Mutating a minibinder against a Deinococcus receiver domain

The target is the Cyclic-phosphate processing Receiver domain-containing protein from Deinococcus, or one domain of it.

Target sequence: MSGWKLFVDDERDPAFLVHLRAAGERVDADGPWVVARTQSAAEALIRARGLPDVISFDHDYGPPECGDGHGLARWLVEQDLDGAVDLLQLRYQVHSRNPVGAANIRGVLDGYVAFKRRP

Starting binder: MSAEEIRREFREAVREFKAEMAERGAEATDNQAADYVFGRLGMGLAGELALISRARGRRPLEAYNLLEELSFEEKIEQFVRVVKAR

Every structure, gain, loss and neutral effect described here is a computational estimate, not a measurement.

Step 1. Problem: Would Asp35→Asn, Gly44→Gln, Glu68→Leu and Gln78→Glu change how the starting binder binds? Solution: Yes, it is predicted to bind more strongly, and all four mutations carry forward. In binder helix 2, Gly44 only grazes the target, whereas Gln44 reaches far enough to hydrogen-bond with target Arg118. In helix 3, Leu68 rests against target Arg74, which Glu68 merely brushes. Binder Leu61 and Asn65 also gain contacts, while positions 35 and 78 gain none. No single mutation can take the credit.

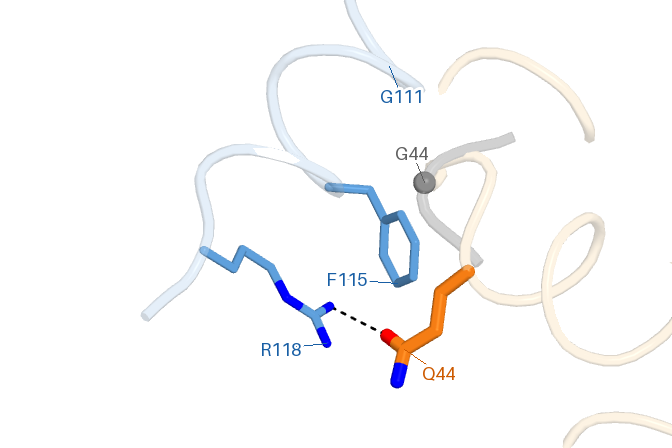
Gly44→Gln near target Gly111, Phe115 and Arg118, with the old side chain gray, the new one orange and the target blue. These views use one predicted model apiece and draw its polar contacts as dashes; some don't hold up in repeat predictions, and the text doesn't count them.

Step 2. Problem: Do Met43→Ser and Gln44→Ile give better affinity than the best design so far? Solution: No, predicted affinity is poorer. Binder Met43, in helix 2, spans a largely nonpolar patch of target Val77, Val108, Gly111 and Tyr112; short, polar serine reaches only Gly111. Isoleucine's side chain cannot hydrogen-bond to target Arg118. Either loss could matter.

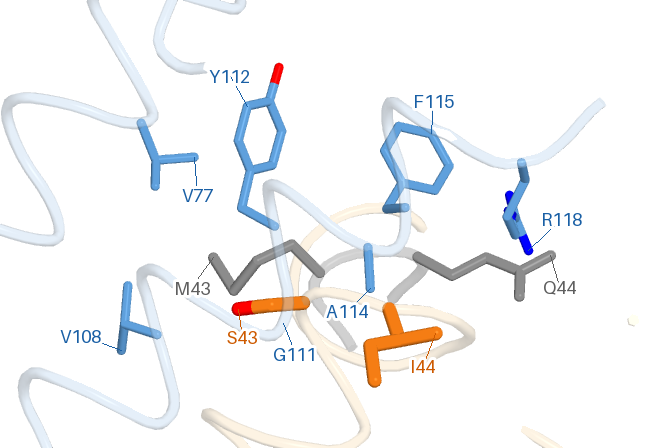
Met43→Ser and Gln44→Ile with target Val77, Val108, Gly111, Tyr112 and Arg118.

Step 3. Problem: What is your verdict on Met21→Val, Met43→Ile, Gln44→Asp and Pro60→Arg: help, hindrance or neither? Solution: A large predicted hindrance. No reliable binding arrangement emerges, so the new contacts are unknown. Binder Met21, in helix 1, normally lies against target Pro99 and Val100, and shorter, branched residues may lack the reach of both methionines.

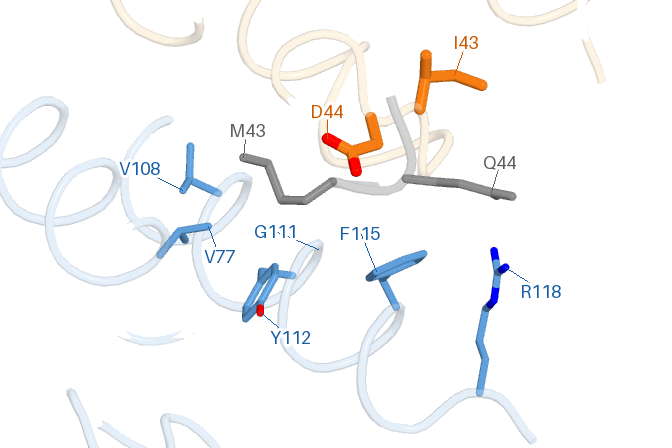
Met43→Ile and Gln44→Asp, laid onto the earlier pose, with target Val77, Val108, Tyr112 and Arg118.

Step 4. Problem: Would Met43→Gly, Ala50→Glu, Pro60→Asp and Tyr64→Asp alter binding? Solution: Yes, modelled binding is far weaker, with no trustworthy placement. Glycine removes the Met43 side chain. Binder Ala50 normally touches target Leu81, and Pro60 touches Leu81 and Glu78, so the new acids may clash electrostatically with this greasy, acidic surface.

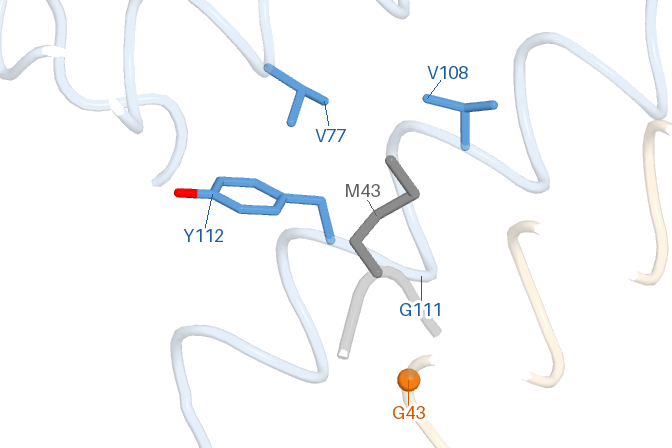
Met43→Gly, laid onto the earlier pose, with target Val77, Val108, Gly111 and Tyr112.

Step 5. Problem: Do Tyr36→Ser, Gly39→Leu, Leu61→Phe and Leu68→Glu improve affinity? Solution: No, computed affinity falls. In binder helix 2, Ser36 still hydrogen-bonds to target Asn104 but loses tyrosine's packing there and on Ala103. Phe61 gives up leucine's contact with target Leu81 and hydrogen bond to the Glu78 backbone, and Glu68 leaves target Arg74. Leu39's new packing on target His70, Asn104 and Val108 apparently cannot compensate.

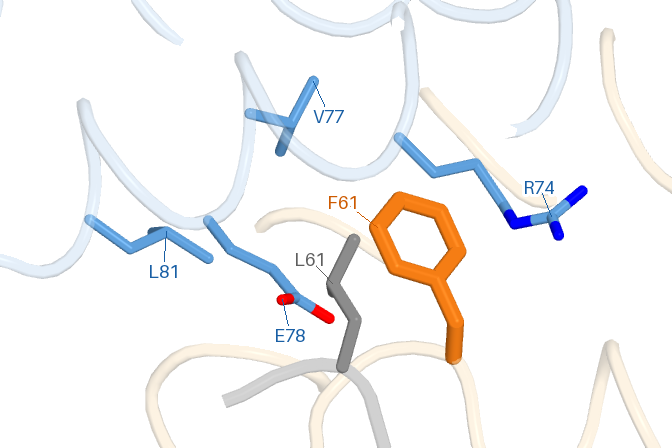
Leu61→Phe with target Arg74, Val77, Glu78 and Leu81.

Step 6. Problem: Are Asn35→Gln and Tyr36→Met a help, a hindrance or neither? Solution: A large predicted hindrance, leaving the binder's position uncertain. Binder Asn35 only skims target Asn104, so Tyr36 is the likelier cause: methionine lacks both its flat ring and the hydroxyl that can bond to the Asn104 backbone.

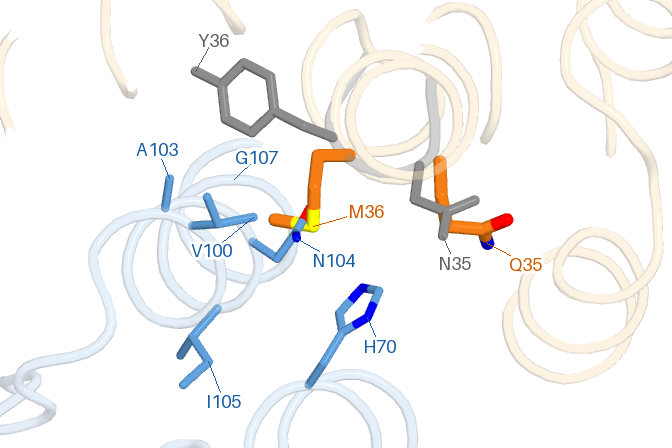
Tyr36→Met and Asn35→Gln, laid onto the earlier pose, with target Ala103, Asn104 and Gly107.

Step 7. Problem: Would Gly39→Trp and Gln44→Ile make any difference to binding? Solution: Yes, expected binding is far weaker, and no dependable complex forms. Binder Gly39 lies close to target Gly107 and Val108, where leucine finds room in step 5 but tryptophan may not. Ile44 again removes the amide that bonds to target Arg118.

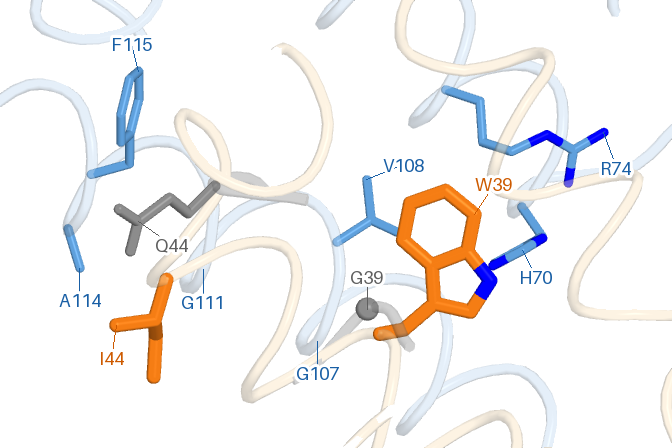
Gly39→Trp and Gln44→Ile with target Gly107, Val108, Gly111 and Phe115.

Step 8. Problem: Do Ser53→Tyr and Asn65→Asp raise affinity? Solution: No, predicted affinity is lower. In binder helix 3, Asp65 turns asparagine's hydrogen bond with target Arg74 into a salt bridge, but also brings negative charge near target Glu78. Repulsion may outweigh the gain. Position 53 makes no lasting target contact either way, though an indirect effect is possible.

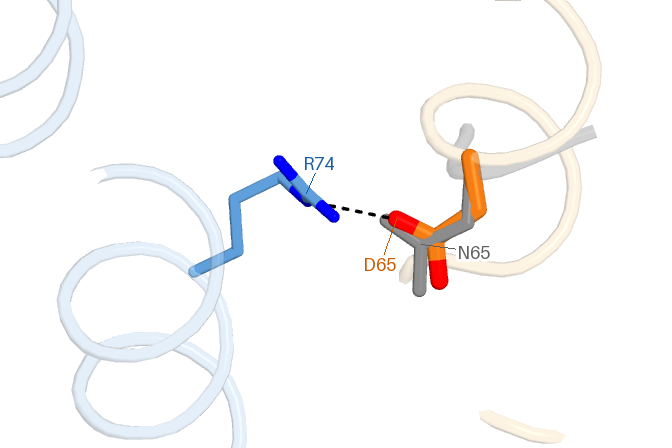
Asn65→Asp with target Arg74.

Step 9. Problem: How do you judge Phe38→Leu and Ser71→Pro: help, hindrance or neither? Solution: A large predicted help, and both join the best design so far. Neither position, in binder helix 2 and a loop respectively, steadily touches the target. Yet binder Gln44 gains contacts with target Ala114 and the Arg118 backbone, and binder Ala46 meets target Phe115. Altered internal packing or a stiffer loop may seat helix 2 better.

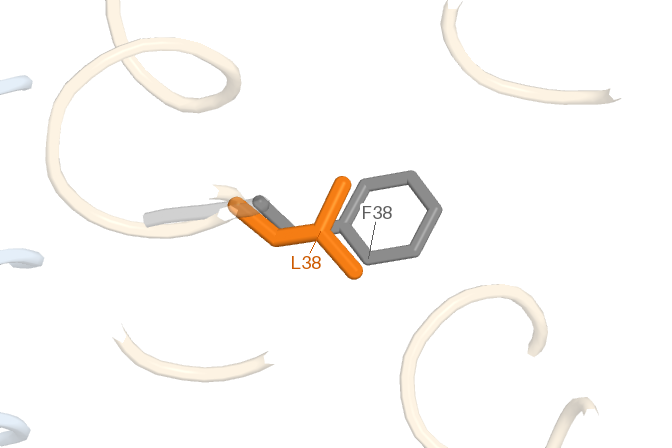
Phe38→Leu, with no target residue near enough to draw.

Step 10. Problem: Would Arg59→His and Pro60→Ala affect binding? Solution: Yes, modelled binding is weaker. In this binder loop, Arg59 forms salt bridges with target Glu78 and Asp82, while Pro60 sits against Glu78 and Leu81. Neither replacement keeps these contacts. Histidine, shorter and mostly uncharged, probably suits the acidic pair poorly.

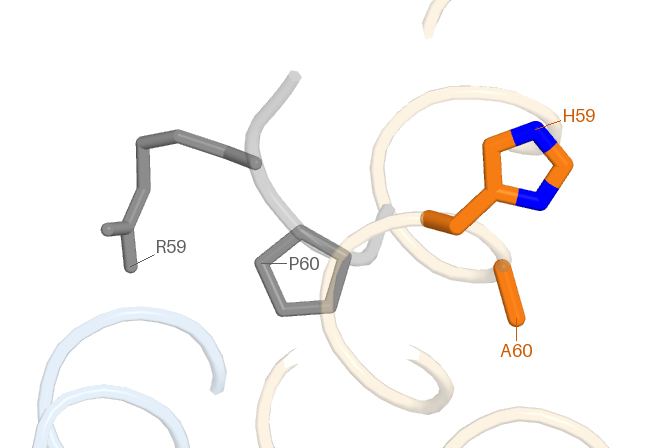
Arg59→His and Pro60→Ala, with the old binder laid onto the new pose and no target residue near enough to draw.

Step 11. Problem: Do Ile52→Pro, Pro60→Ile, Leu68→Glu and Lys84→Arg give better affinity? Solution: No, computed affinity is far poorer. Binder Glu68 trades leucine's packing on target His70 and Arg74 for a salt bridge to Arg74, and Ile60 loses proline's contacts. Positions 52 and 84 stay off the target, but proline may distort helix 2, which would explain binder Met43 leaving target Val77 and Val108.

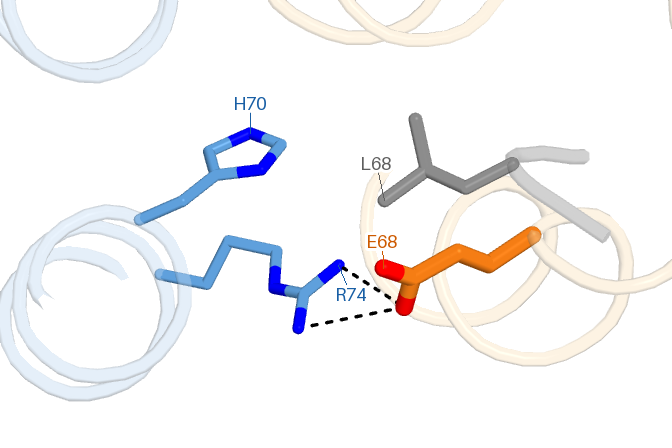
Leu68→Glu with target His70 and Arg74.

Step 12. Problem: Do Met21→Tyr, Tyr36→His, Met43→Trp and Leu61→Tyr help, hinder or do neither? Solution: They are predicted to hinder greatly, and no credible placement remains. Rigid rings may fit poorly where binder Met21, Met43 and Leu61 nestle against the target, while histidine has less reach than Tyr36. Their separate effects are unknown.

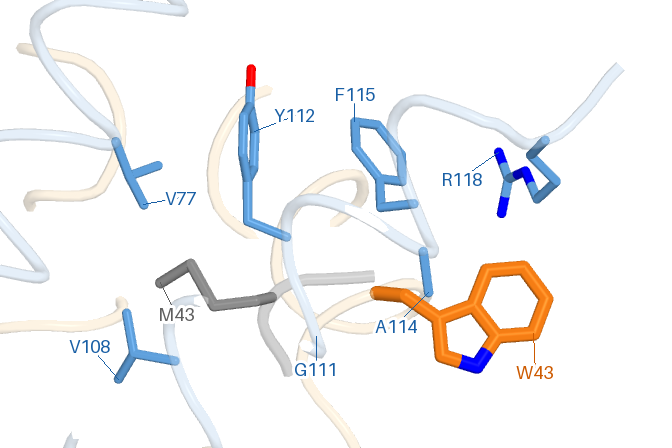
Met43→Trp with target Val77, Val108, Gly111 and Tyr112.

Step 13. Problem: Would Ala50→Gly and Leu61→Asp leave binding any different? Solution: Yes, predicted binding is far weaker. Glycine lacks the methyl group that touches target Leu81. Binder loop residue Leu61 covers target Arg74, Val77, Glu78 and Leu81; aspartate keeps only the last two and sets its charge beside Glu78. Lost packing and repulsion probably both contribute.

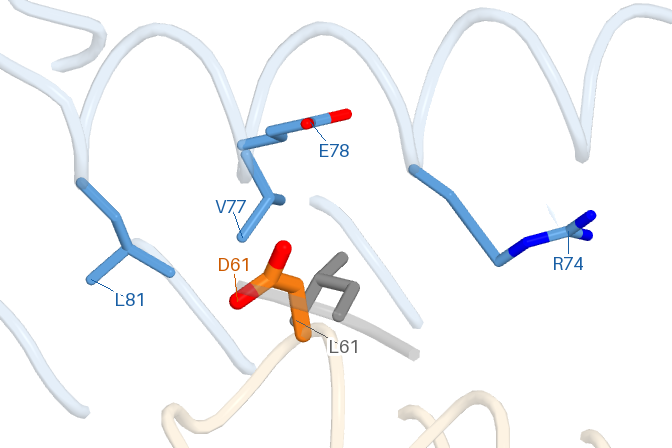
Leu61→Asp with target Arg74, Val77, Glu78 and Leu81.

Step 14. Problem: Do Arg40→Leu and Met43→Tyr strengthen affinity? Solution: No, expected affinity is far poorer, with no convincing complex. Binder Arg40 meets target Gly107 through a backbone-to-backbone hydrogen bond, which leucine could in principle keep. That casts suspicion on tyrosine, which may be too bulky for the patch Met43 fills.

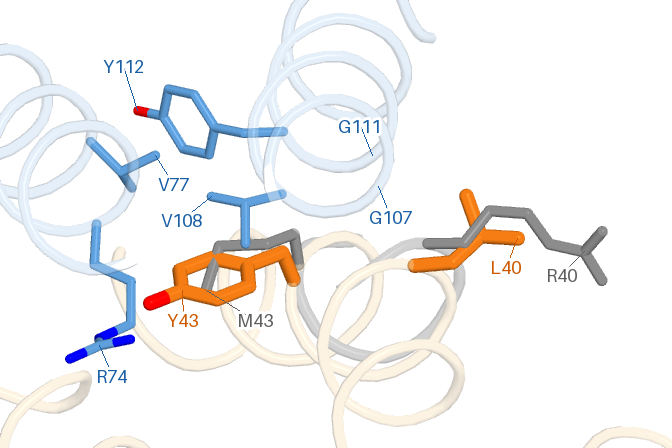
Met43→Tyr and Arg40→Leu with target Val77, Gly107, Val108 and Tyr112.

Step 15. Problem: What is your verdict on Met21→Val and Leu61→Ser: help, hindrance or neither? Solution: A large predicted hindrance, with the binder no longer reliably placed. Both mutations shorten nonpolar side chains, probably loosening the hold on target Pro99 and Val100 at one site and Val77 and Leu81 at another.

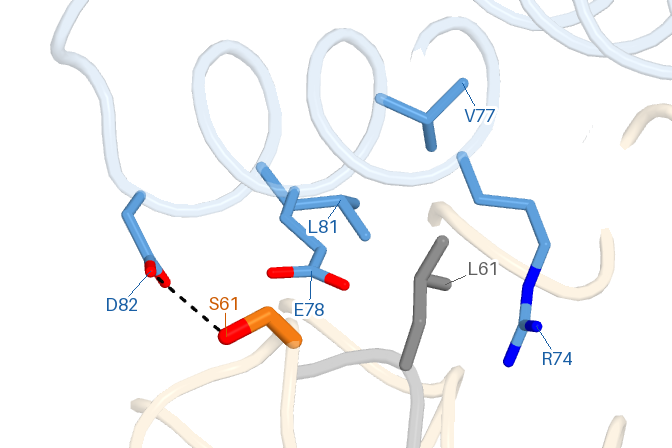
Leu61→Ser with target Arg74, Val77, Glu78 and Leu81.

Step 16. Problem: Would Pro60→Tyr and Arg86→Leu change binding? Solution: No, modelled binding is essentially the same, and neither is kept. Tyr60 loses proline's contacts with target Glu78 and Leu81, while Leu86 removes a positive charge near target Arg118. These effects may cancel, or Pro60 may simply be dispensable.

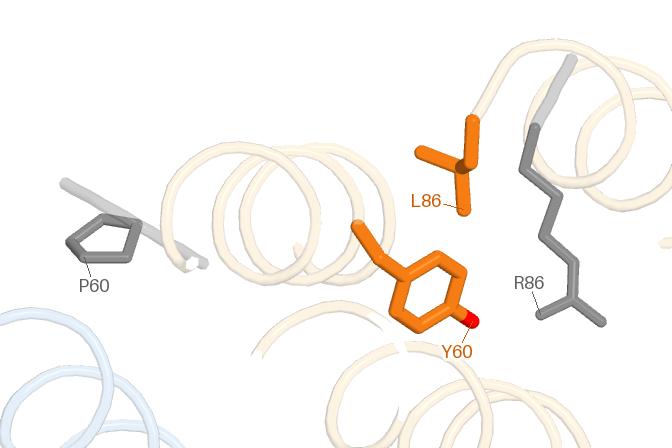
Pro60→Tyr and Arg86→Leu, with the old binder laid onto the new pose and no target residue near enough to draw.

Step 17. Problem: Do Ala50→Val and Tyr64→Asp yield better affinity? Solution: No, predicted affinity is far poorer, and the arrangement is uncertain. Valine may crowd target Leu81 where alanine just fits. Aspartate could attract target Arg74, but lacks the broad ring that binder Tyr64, in helix 3, lays against it.

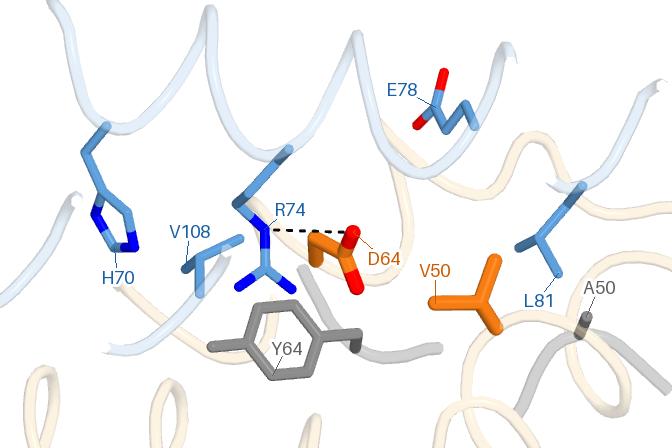
Tyr64→Asp and Ala50→Val with target Arg74, Glu78 and Leu81.

Step 18. Problem: Are Leu51→Glu and Arg81→Glu a help, a hindrance or neither? Solution: A predicted help, and both are kept. These positions, in binder helices 2 and 4, have no steady target contact before or after, and binder Arg54 even loses its salt bridge to target Asp82. The contacts do not explain the gain.

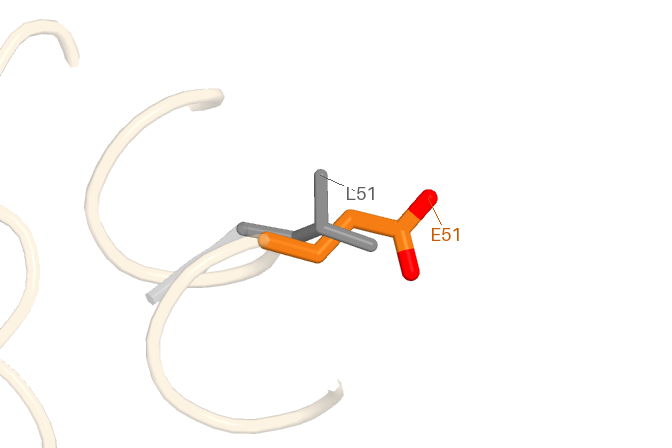
Leu51→Glu, with no target residue near enough to draw.

The best design overall combines steps 1, 9 and 18, and is predicted to bind far better than the starting binder.

Final binder: MSAEEIRREFREAVREFKAEMAERGAEATDNQAANYVLGRLGMQLAGELAEISRARGRRPLEAYNLLLELPFEEKIEEFVEVVKAR

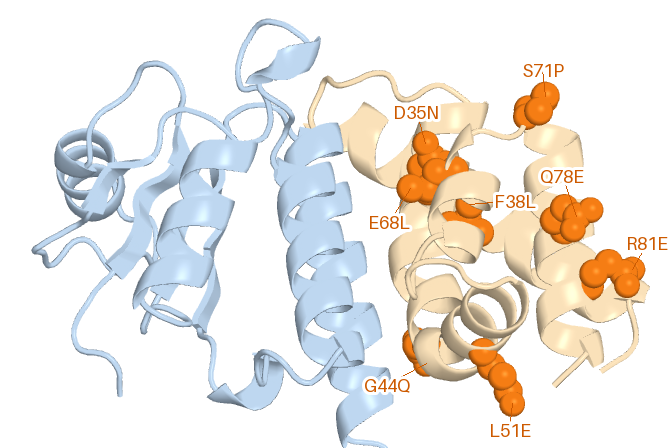
The final complex, with the target pale blue, the binder pale orange and side chains that differ from the start as orange spheres.

The predictions favor nonpolar side chains of well-matched size, though mutations always come in groups, so individual preferences are inferred. Binder Met43 covers target Val77, Val108, Gly111 and Tyr112, and Leu61 covers Arg74, Val77, Glu78 and Leu81; every variant with a smaller, larger or reshaped residue at either position fares worse. Binder Phe17, Met21 and Tyr36 cover the target's Pro99 to Asn104 stretch, and small Ala46 and Ala50 fit against target Phe115 and Leu81.

Among polar contacts, the predictions favor binder Gln44 for target Arg118 and Arg59 for target Glu78 and Asp82. Around target Arg74, they favor packing by Tyr64 and Leu68 and a neutral hydrogen bond from Asn65. They disfavor acids at binder positions 61, 64, 65 and 68, even when a salt bridge forms, as well as bulk at 39 and proline within helix 2. Positions off the interface also count, with the Leu38 and Pro71 pair and the Glu51 and Glu81 pair each improving predicted binding.